Reading a binding surface on a Sphingobacterium YchJ-like protein

Let's begin with a methionine. It sits in a loop of our target, the YchJ-like middle NTF2-like domain-containing protein from Sphingobacterium, and two helices of a 65-residue minibinder gather around it. Every structure here is computed, as is every judgment that a swap raises, lowers or preserves binding; nothing is measured.

Here is the target: MIKANDACPCCSGSAFSECCQLIHLSPAKAQTAEALMRARYSAFATADIDFLYNTYHPTTKRFQNKNSIRQWAMENKWMQLVILKSTIHTVEFEAHYLDANMEVQVHHEKSTFKKQGELWYYVDGH

And here is the starting binder: RKVRLSKKELKEFKRLYKEGMKDKKIRRQFERIFGKKPEKMGPRELRFAYNFLKFALALARKKKQ

Backbone model:
């Protein structure tokens, strides 16, 4: 389990309690798309399924299944996040994880985000 | 900053590395991913190696059960 004073899973170089945990407790503290993306990565690493589900943009949230999100988060061990490029509304990244067969996998994605009101939301990725 | 392993984490890393290198699959994966000995790793790479060893050894123990 990730403890408050451990290195944040998102690889920012800050403690979890000073980084993504703040956003998990108060989503409005995600000030950029990248900050939300890092918080979502950390939520996969800590199995915070409600945070993942609730930060989907309304247009895509209805297509999401909490059990599928839970299965994906929990069956893999999330080892490293590498941000390749950030814009106002997009984040391109690699997530390095260990699957159930002890094989290292790399998930590459360009994710799109929108701000609605005071909150950033994850729209989709390719 | 948490980029560098703490003194406690480094002590744990040394133990995990010694144990991990005894497992053929873990040793092969470690070499494939990192391609160098821990002494030559920078702080971020060493943290990645630490996380890998923690997770890989936990999986190996679970499969023994």
């Amino acid at each position: 389990m990730i403890k408050a004073n451990d290195a944040c899973p998102c690889c920012s170089g800050s403690a979890f309690s000073e980084c993504c945990q703040l956003i998990h407790l108060s989503p409005a503290k995600a000030q950029t798309a990248e900050a939300l993306m890092r918080a979502r990565y950390s939520a996969f690493a800590t199995a915070d399924i409600d945070f993942l589900y609730n930060t989907y943009h309304p247009t895509t949230k209805r297509f999401q299944n909490k059990n599928s999100i839970r299965q994906w988060a929990m069956e893999n061990k999330w080892m490293q996040l590498v941000i390749l490029k950030s814009t106002i509304h997009t984040v391109e990244f690699e997530a390095h994880y260990l699957d159930a067969n002890m094989e290292v996998q790399v998930h590459h994605e360009k994710s799109t985000f929108k701000k609605q009101g005071e909150l950033w939301y994850y729209v989709d990725g390719h | 900053r948490k980029v560098r392993l703490s003194k406690k984490e480094l002590k744990e890393f040394k133990r995990l590395y010694k144990e991990g290198m005894k497992d053929k699959k873990i040793r092969r994966q470690f070499e494939r991913i990192f391609g160098k000995k821990p002494e030559k790793m920078g702080p971020r790479e060493l943290r990645f190696a630490y996380n890998f060893l923690k997770f890989a050894l936990a999986l190996a123990r679970k499969k023994k059960q």

Our methionine is the target's M102, met by K25 and I26 from the binder's second helix and by A56 and L59 from its third. That third helix also lays F48, F52 and F55 across the target's strands around M79, while the binder's N-terminal loop rests near the target's G13 and S14. This is our first baseline, meaning the best design so far, on which each new design is built and judged.

We start with F55->Q, which for this binder is predicted to hinder binding. The phenylalanine lies against the target's K77 and M79, and with glutamine there is no reliable placement of the binder. A polar amide is presumably a poorer cover for methionine and the hydrocarbon stem of lysine. We keep F55.

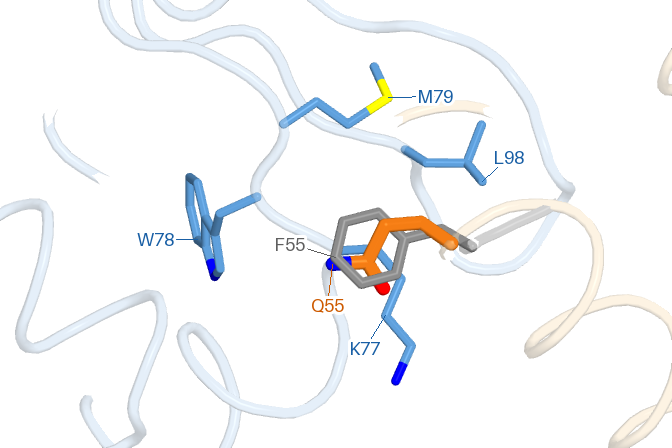
F55->Q beside target K77, W78, M79 and L98, with the old side chain gray, the new one orange and the target's residues blue. Here and below, any dashes link polar atoms that lie close in one sampled model; only those that persist from model to model count as bonds in the text.

The next design combines I26->Y, R44->S, L59->Y and A60->T. In the model, these swaps seem very unfavorable to binding. I26 and L59 normally press on the target's M102, which A60 grazes, while R44 just reaches the target's C11. The new complex is uncertain. Two tyrosines may crowd the methionine, but we can't single out a culprit.

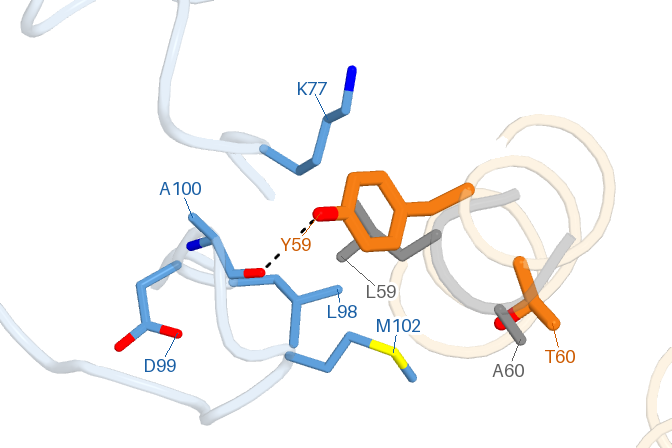
L59->Y and A60->T near target L98, A100 and M102.

Now F52->Q. It would seem to leave predicted affinity far lower. F52 sits midway along the aromatic row, touching the target's M79 and V104, and without it the binder finds no convincing position. I infer that this nonpolar patch needs a nonpolar partner.

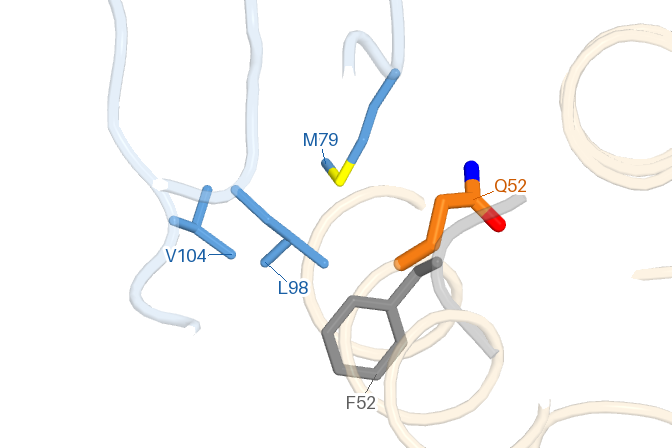
F52->Q with target M79, L98 and V104.

Together, R1->A, Q29->N, I33->Q and R47->H make computed binding much weaker. In the baseline, R1 lies on the target's G13 and hydrogen-bonds to its S14, Q29 hydrogen-bonds to target M102 and E103, I33 covers target V104, and R47 leans on target A7. With so many places disturbed and no trustworthy new structure, the blame stays shared.

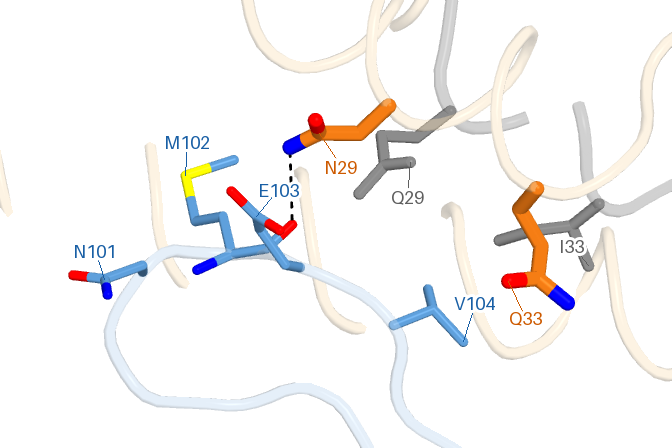
Q29->N and I33->Q beside target M102, E103 and V104.

Once Q29->K is introduced, we have what is predicted to be a much weaker binder. From the second helix, the glutamine hydrogen-bonds to the target's M102 backbone and to E103. You might expect lysine to suit a nearby glutamate, yet no dependable complex emerges. Perhaps the fit depends on the reach and geometry of glutamine's amide, which can both donate and accept hydrogen bonds.

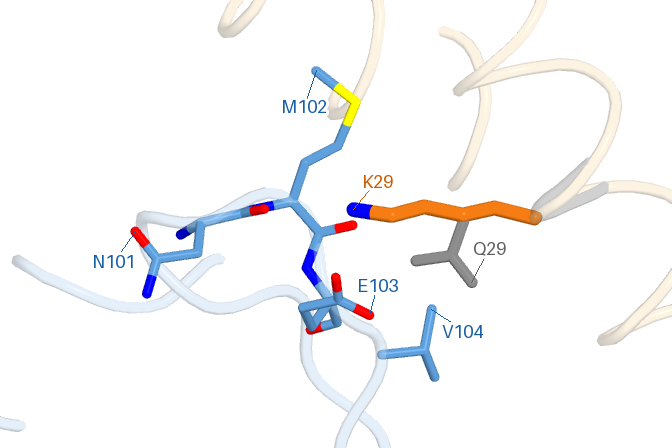
Q29->K laid onto the earlier pose, by target M102, E103 and V104.

Here's my read on the prediction for A56->L: probably a loss in affinity. Alanine's methyl already touches the target's M102, so leucine may simply have too little room. That remains an inference, because this variant can't be placed with confidence.

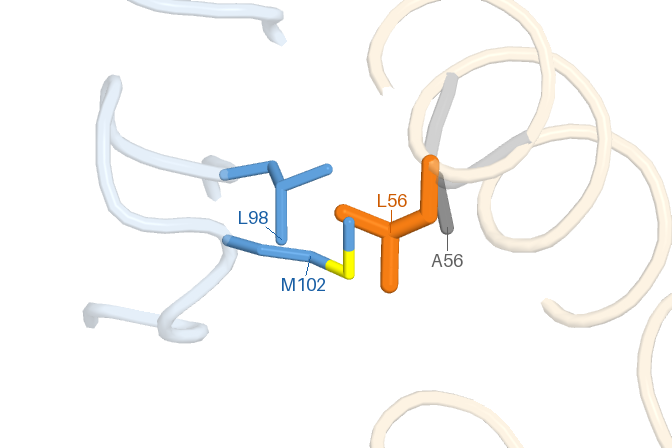
A56->L laid onto the earlier pose, with target L98 and M102.

Take K25->I, R47->Y, F55->Q and L59->K. For this binder, the set is expected to hinder binding severely. K25 touches the target's M102, hydrogen-bonds to its N101 backbone and forms a salt bridge with its E103, and isoleucine's side chain can make neither polar link. The other swaps alter the partner of target A7, remove the ring from target K77 and M79, and put a charge beside M102. The resulting arrangement is unclear, and only F55->Q has shown a cost alone. Our baseline is still the starting sequence.

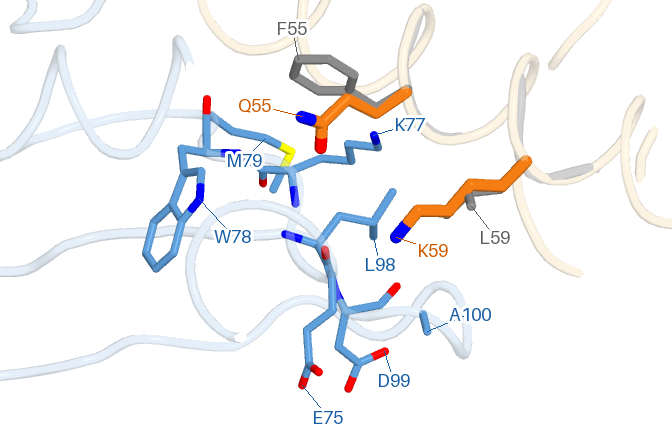
F55->Q and L59->K laid onto the earlier pose, near target K77, M79, L98 and A100.

Next is F48->Y. It seems from the computation that this swap, placed in the baseline, is highly favorable to binding. Phenylalanine rests on the target's M79 and Q80. Tyrosine keeps both contacts and also meets the target's H96, forming a hydrogen bond to it. The likely lesson is that a ring at the edge of a nonpolar patch can profit from a polar tip when a partner lies within reach. Y48 joins the baseline.

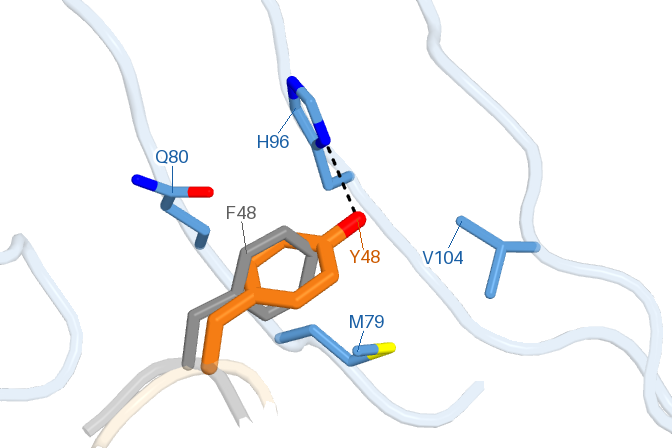
F48->Y with target M79, Q80, H96 and V104.

Now consider V3->I, Y48->F, F55->Y and K63->L, which would seem to leave modelled affinity much lower. I3 settles more closely on the target's G13, and Y55 keeps the contacts with target K77 and M79. But F48, though still touching the target's H96, loses that hydrogen bond, and L63 gives up the one K63 makes to the target's A100 backbone. Given the previous design, I suspect the missing hydroxyl at 48, though the other swaps may contribute.

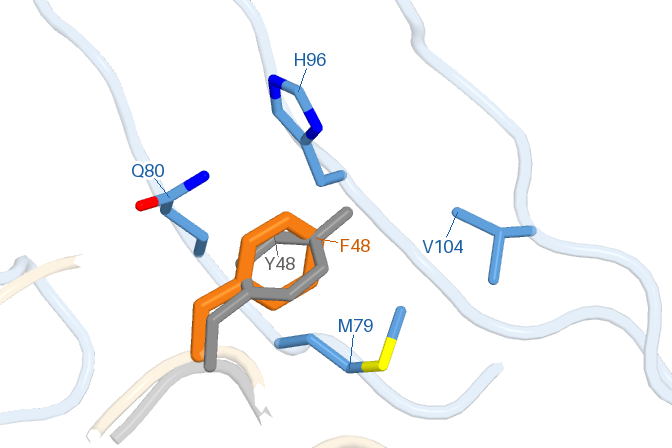
Y48->F with target M79, Q80, H96 and V104.

The combination of R1->Q, F52->M, A60->S and K63->R makes predicted binding far weaker. The binder sits differently here. M52 keeps the target's M79 and L98 but loses V104, and S60 drifts from target M102. Q1 now brushes target N101 instead of G13 and S14, while R63 trades the bond to target A100 for a glancing contact with Q80. A flexible methionine may locate the helix less firmly than a ring, but this design doesn't isolate that.

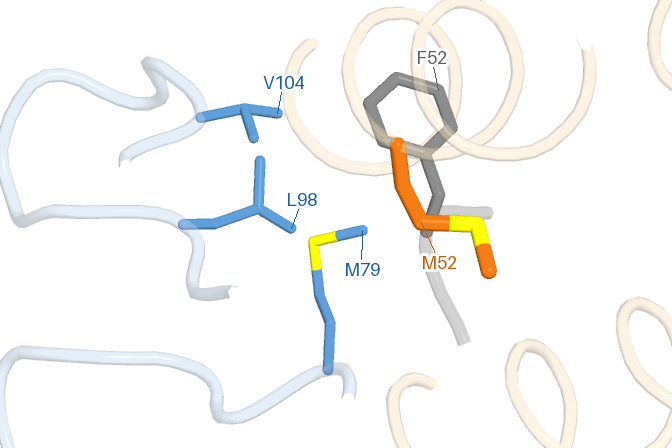
F52->M beside target M79, L98 and V104.

Once R1->M is introduced, the binder is computed to hold on far less tightly. In this baseline, arginine only skims the target's G13 and S14, and methionine similarly skims S12 and G13. Elsewhere, the binder's K2 loses its packing against target N5, as does F52 against target M79. Those losses may matter, but the local contacts don't explain them.

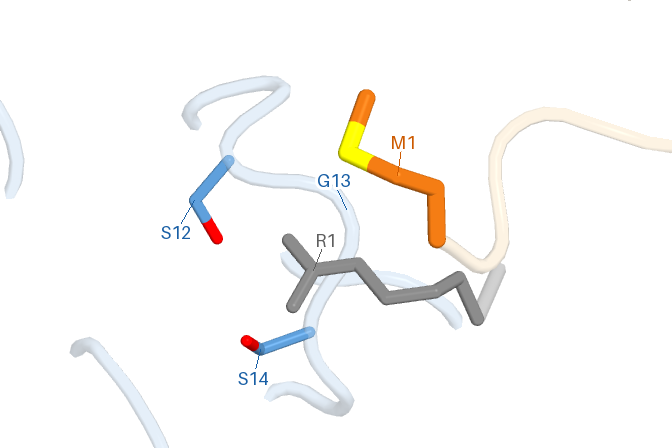
R1->M near target S12, G13 and S14.

My read on Y48->N is probably a large loss in predicted affinity. Asparagine can form hydrogen bonds, but it is presumably too short to reach the target's H96 and too small to cover M79 and Q80 as tyrosine does. No credible bound arrangement appears, and Y48 stays.

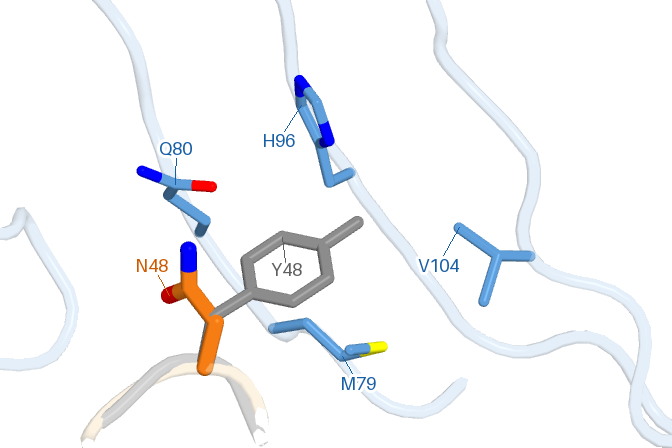
Y48->N laid onto the earlier pose, with target M79, Q80 and H96.

For this binder, R1->T, I26->Y, F52->M and F55->D together hinder modelled binding greatly. Beyond the lightly engaged first residue, they enlarge a neighbor of the target's M102, remove the ring spanning its M79, L98 and V104, and put an acid where a ring covers its K77 and M79. We have no reliable structure, but any attraction between aspartate and K77 apparently fails to rescue the set.

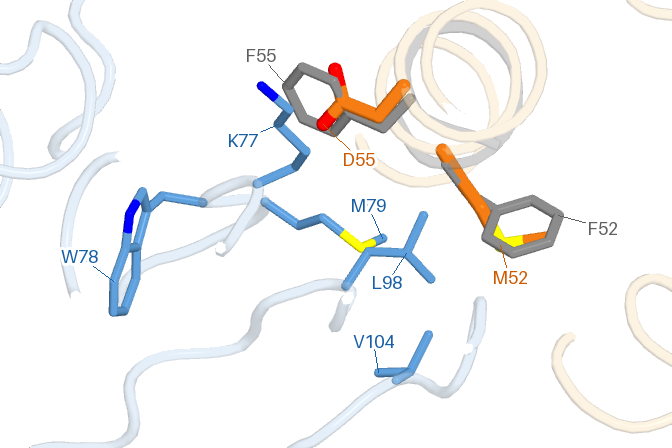
F52->M and F55->D laid onto the earlier pose, by target K77, M79, L98 and V104.

It seems that A60->I, placed in the baseline, is inconsequential for predicted binding. Isoleucine makes real contact with the target's M102, which alanine hardly reaches, and the binder's Q29 closes on it too. Meanwhile F52 comes away from the target's V104. The gains and the loss may cancel, and the baseline keeps alanine.

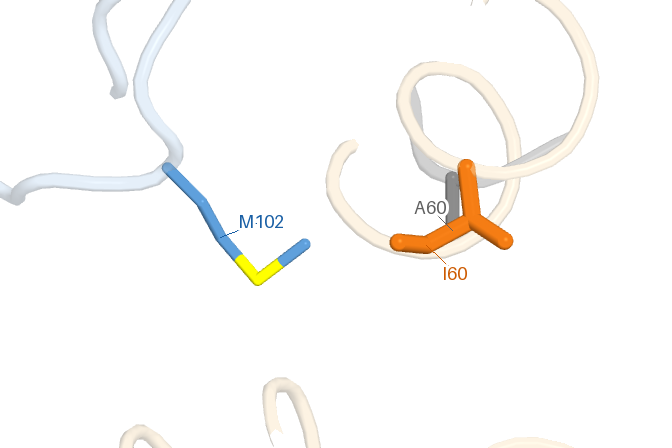
A60->I beside target M102.

What about R1->N? It would seem to leave computed affinity higher. Arginine brushes the target's G13 and S14, and asparagine brushes only G13, so the contacts offer no real explanation. We carry N1 forward.

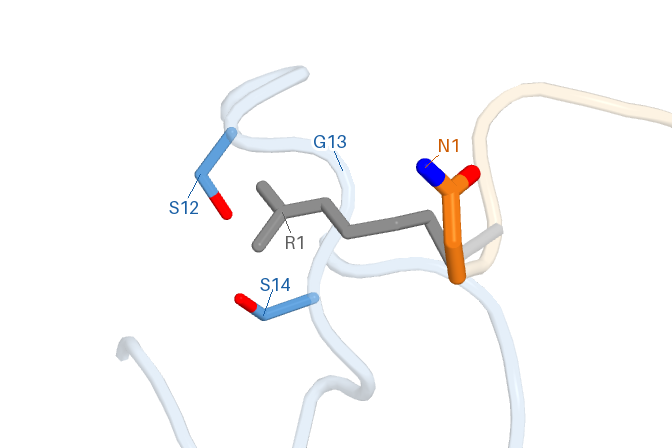
R1->N near target S12, G13 and S14.

I33->V makes binding much weaker in the prediction. Valine still touches the target's V104, but along the second helix Q29 loses its hydrogen bonds to the target's M102 backbone and E103, and R32 loses a salt bridge to that same glutamate. Removing one carbon may let the helix shift enough to disturb its polar neighbors. The baseline stands.

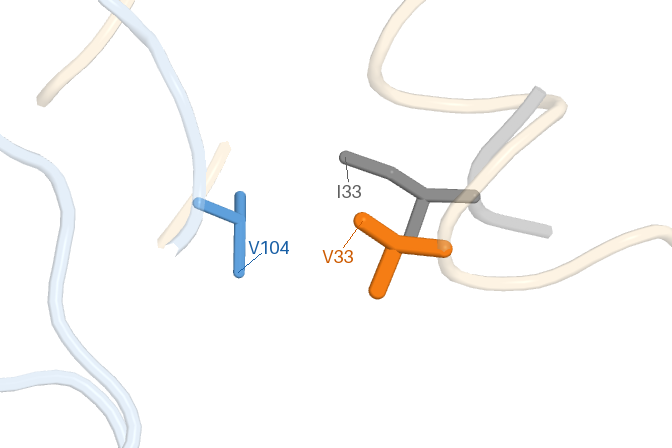
I33->V against target V104.

With K64->Q introduced, the binder is expected to be neither tighter nor weaker. This position lies at the end of the third helix, where neither side chain has a lasting contact with the target, which probably accounts for the indifference. We keep lysine.

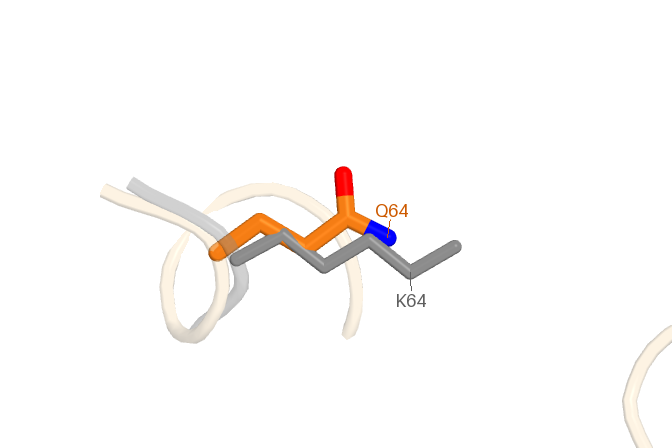
K64->Q, with no target residue close enough to draw.

Here's my read on K25->E: probably a large loss in computed affinity. The lysine lies along the target's M102 and donates a hydrogen bond to its N101 backbone. Glutamate can't donate that bond and may be repelled by the target's E103, although the new complex is too uncertain to confirm this.

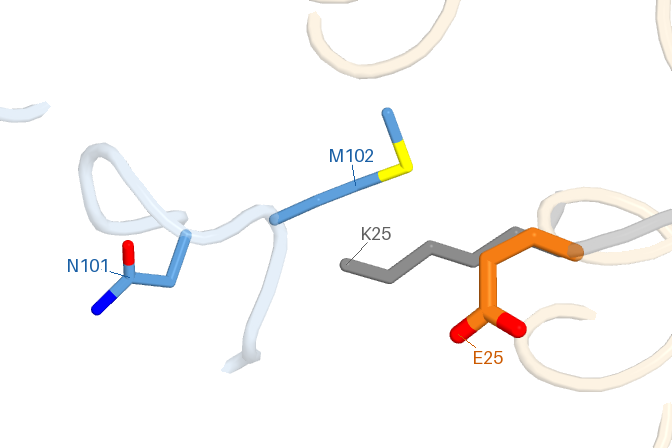
K25->E laid onto the earlier pose, beside target N101 and M102.

Now take I33->V, F55->Y, A58->E and A60->L. For this binder, the combination is predicted to help binding. V33 stays on the target's V104, and Y55 on its K77 and M79. E58 just reaches K77, bringing an opposite charge where alanine has no steady contact, and L60 turns a slight touch on target M102 into proper packing. The binder's R47 also settles onto target A7.

As with I33->V alone, the binder's Q29 and R32 lose their links to target M102 and E103. This time, however, both hydrogen-bond to the target's V104 backbone, which may be why valine is tolerated here. No single swap can claim the gain, and all four are carried forward.

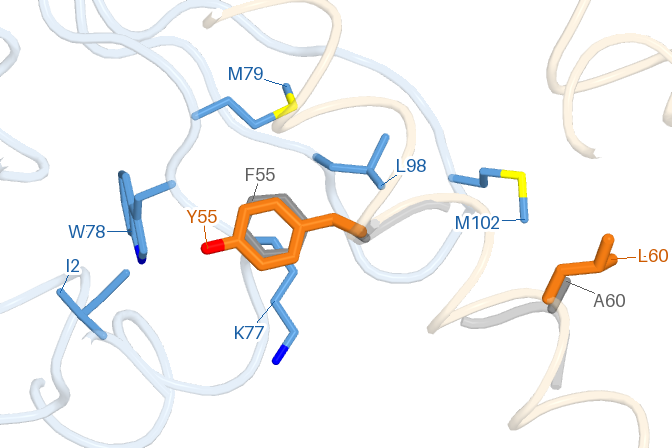
F55->Y and A60->L with target K77, M79, L98 and M102.

That gives us the best design of the series, predicted to bind far better than the start, with a confidently modelled interface. It carries R1->N, I33->V, F48->Y, F55->Y, A58->E and A60->L.

Here is its sequence: NKVRLSKKELKEFKRLYKEGMKDKKIRRQFERVFGKKPEKMGPRELRYAYNFLKYALELLRKKKQ

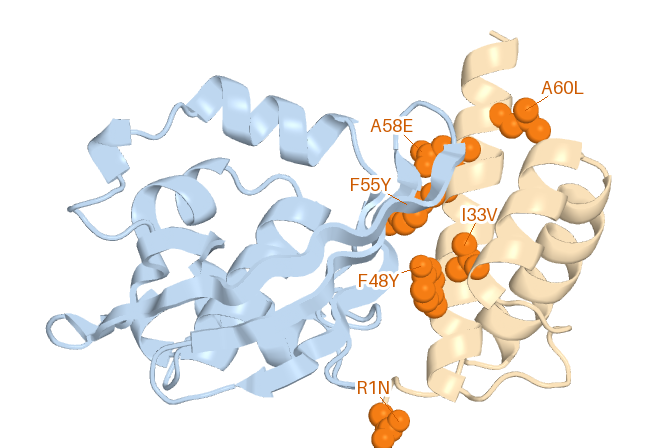
The whole final complex, with the target pale blue, the binder pale orange and side chains that differ from the start as orange spheres.

So what does this target want? The predictions favor an aromatic row at binder positions 48, 52 and 55, laid over the target's M79, with N51 hydrogen-bonding to that methionine's backbone. The clearest preference is tyrosine at 48, which reaches the target's H96. Phenylalanine suits 52, and either ring appears acceptable at 55. Avoid trading these rings for smaller polar side chains.

Around the target's M102, the predictions favor aliphatic side chains at binder positions 26 and 59 and a small one at 56. Position 60 has room for more bulk, though isoleucine alone brings no expected gain. Position 33 wants a nonpolar side chain on the target's V104, with valine faring well only alongside other swaps.

At the rim, the favored design keeps K2, K25, Q29 and R32 hydrogen-bonded to the target's backbone. Avoid glutamate at 25 and lysine at 29, and prefer asparagine to methionine at position 1. And whenever you change the packing, look again at those polar neighbors, because in these models even a one-carbon swap can undo their bonds.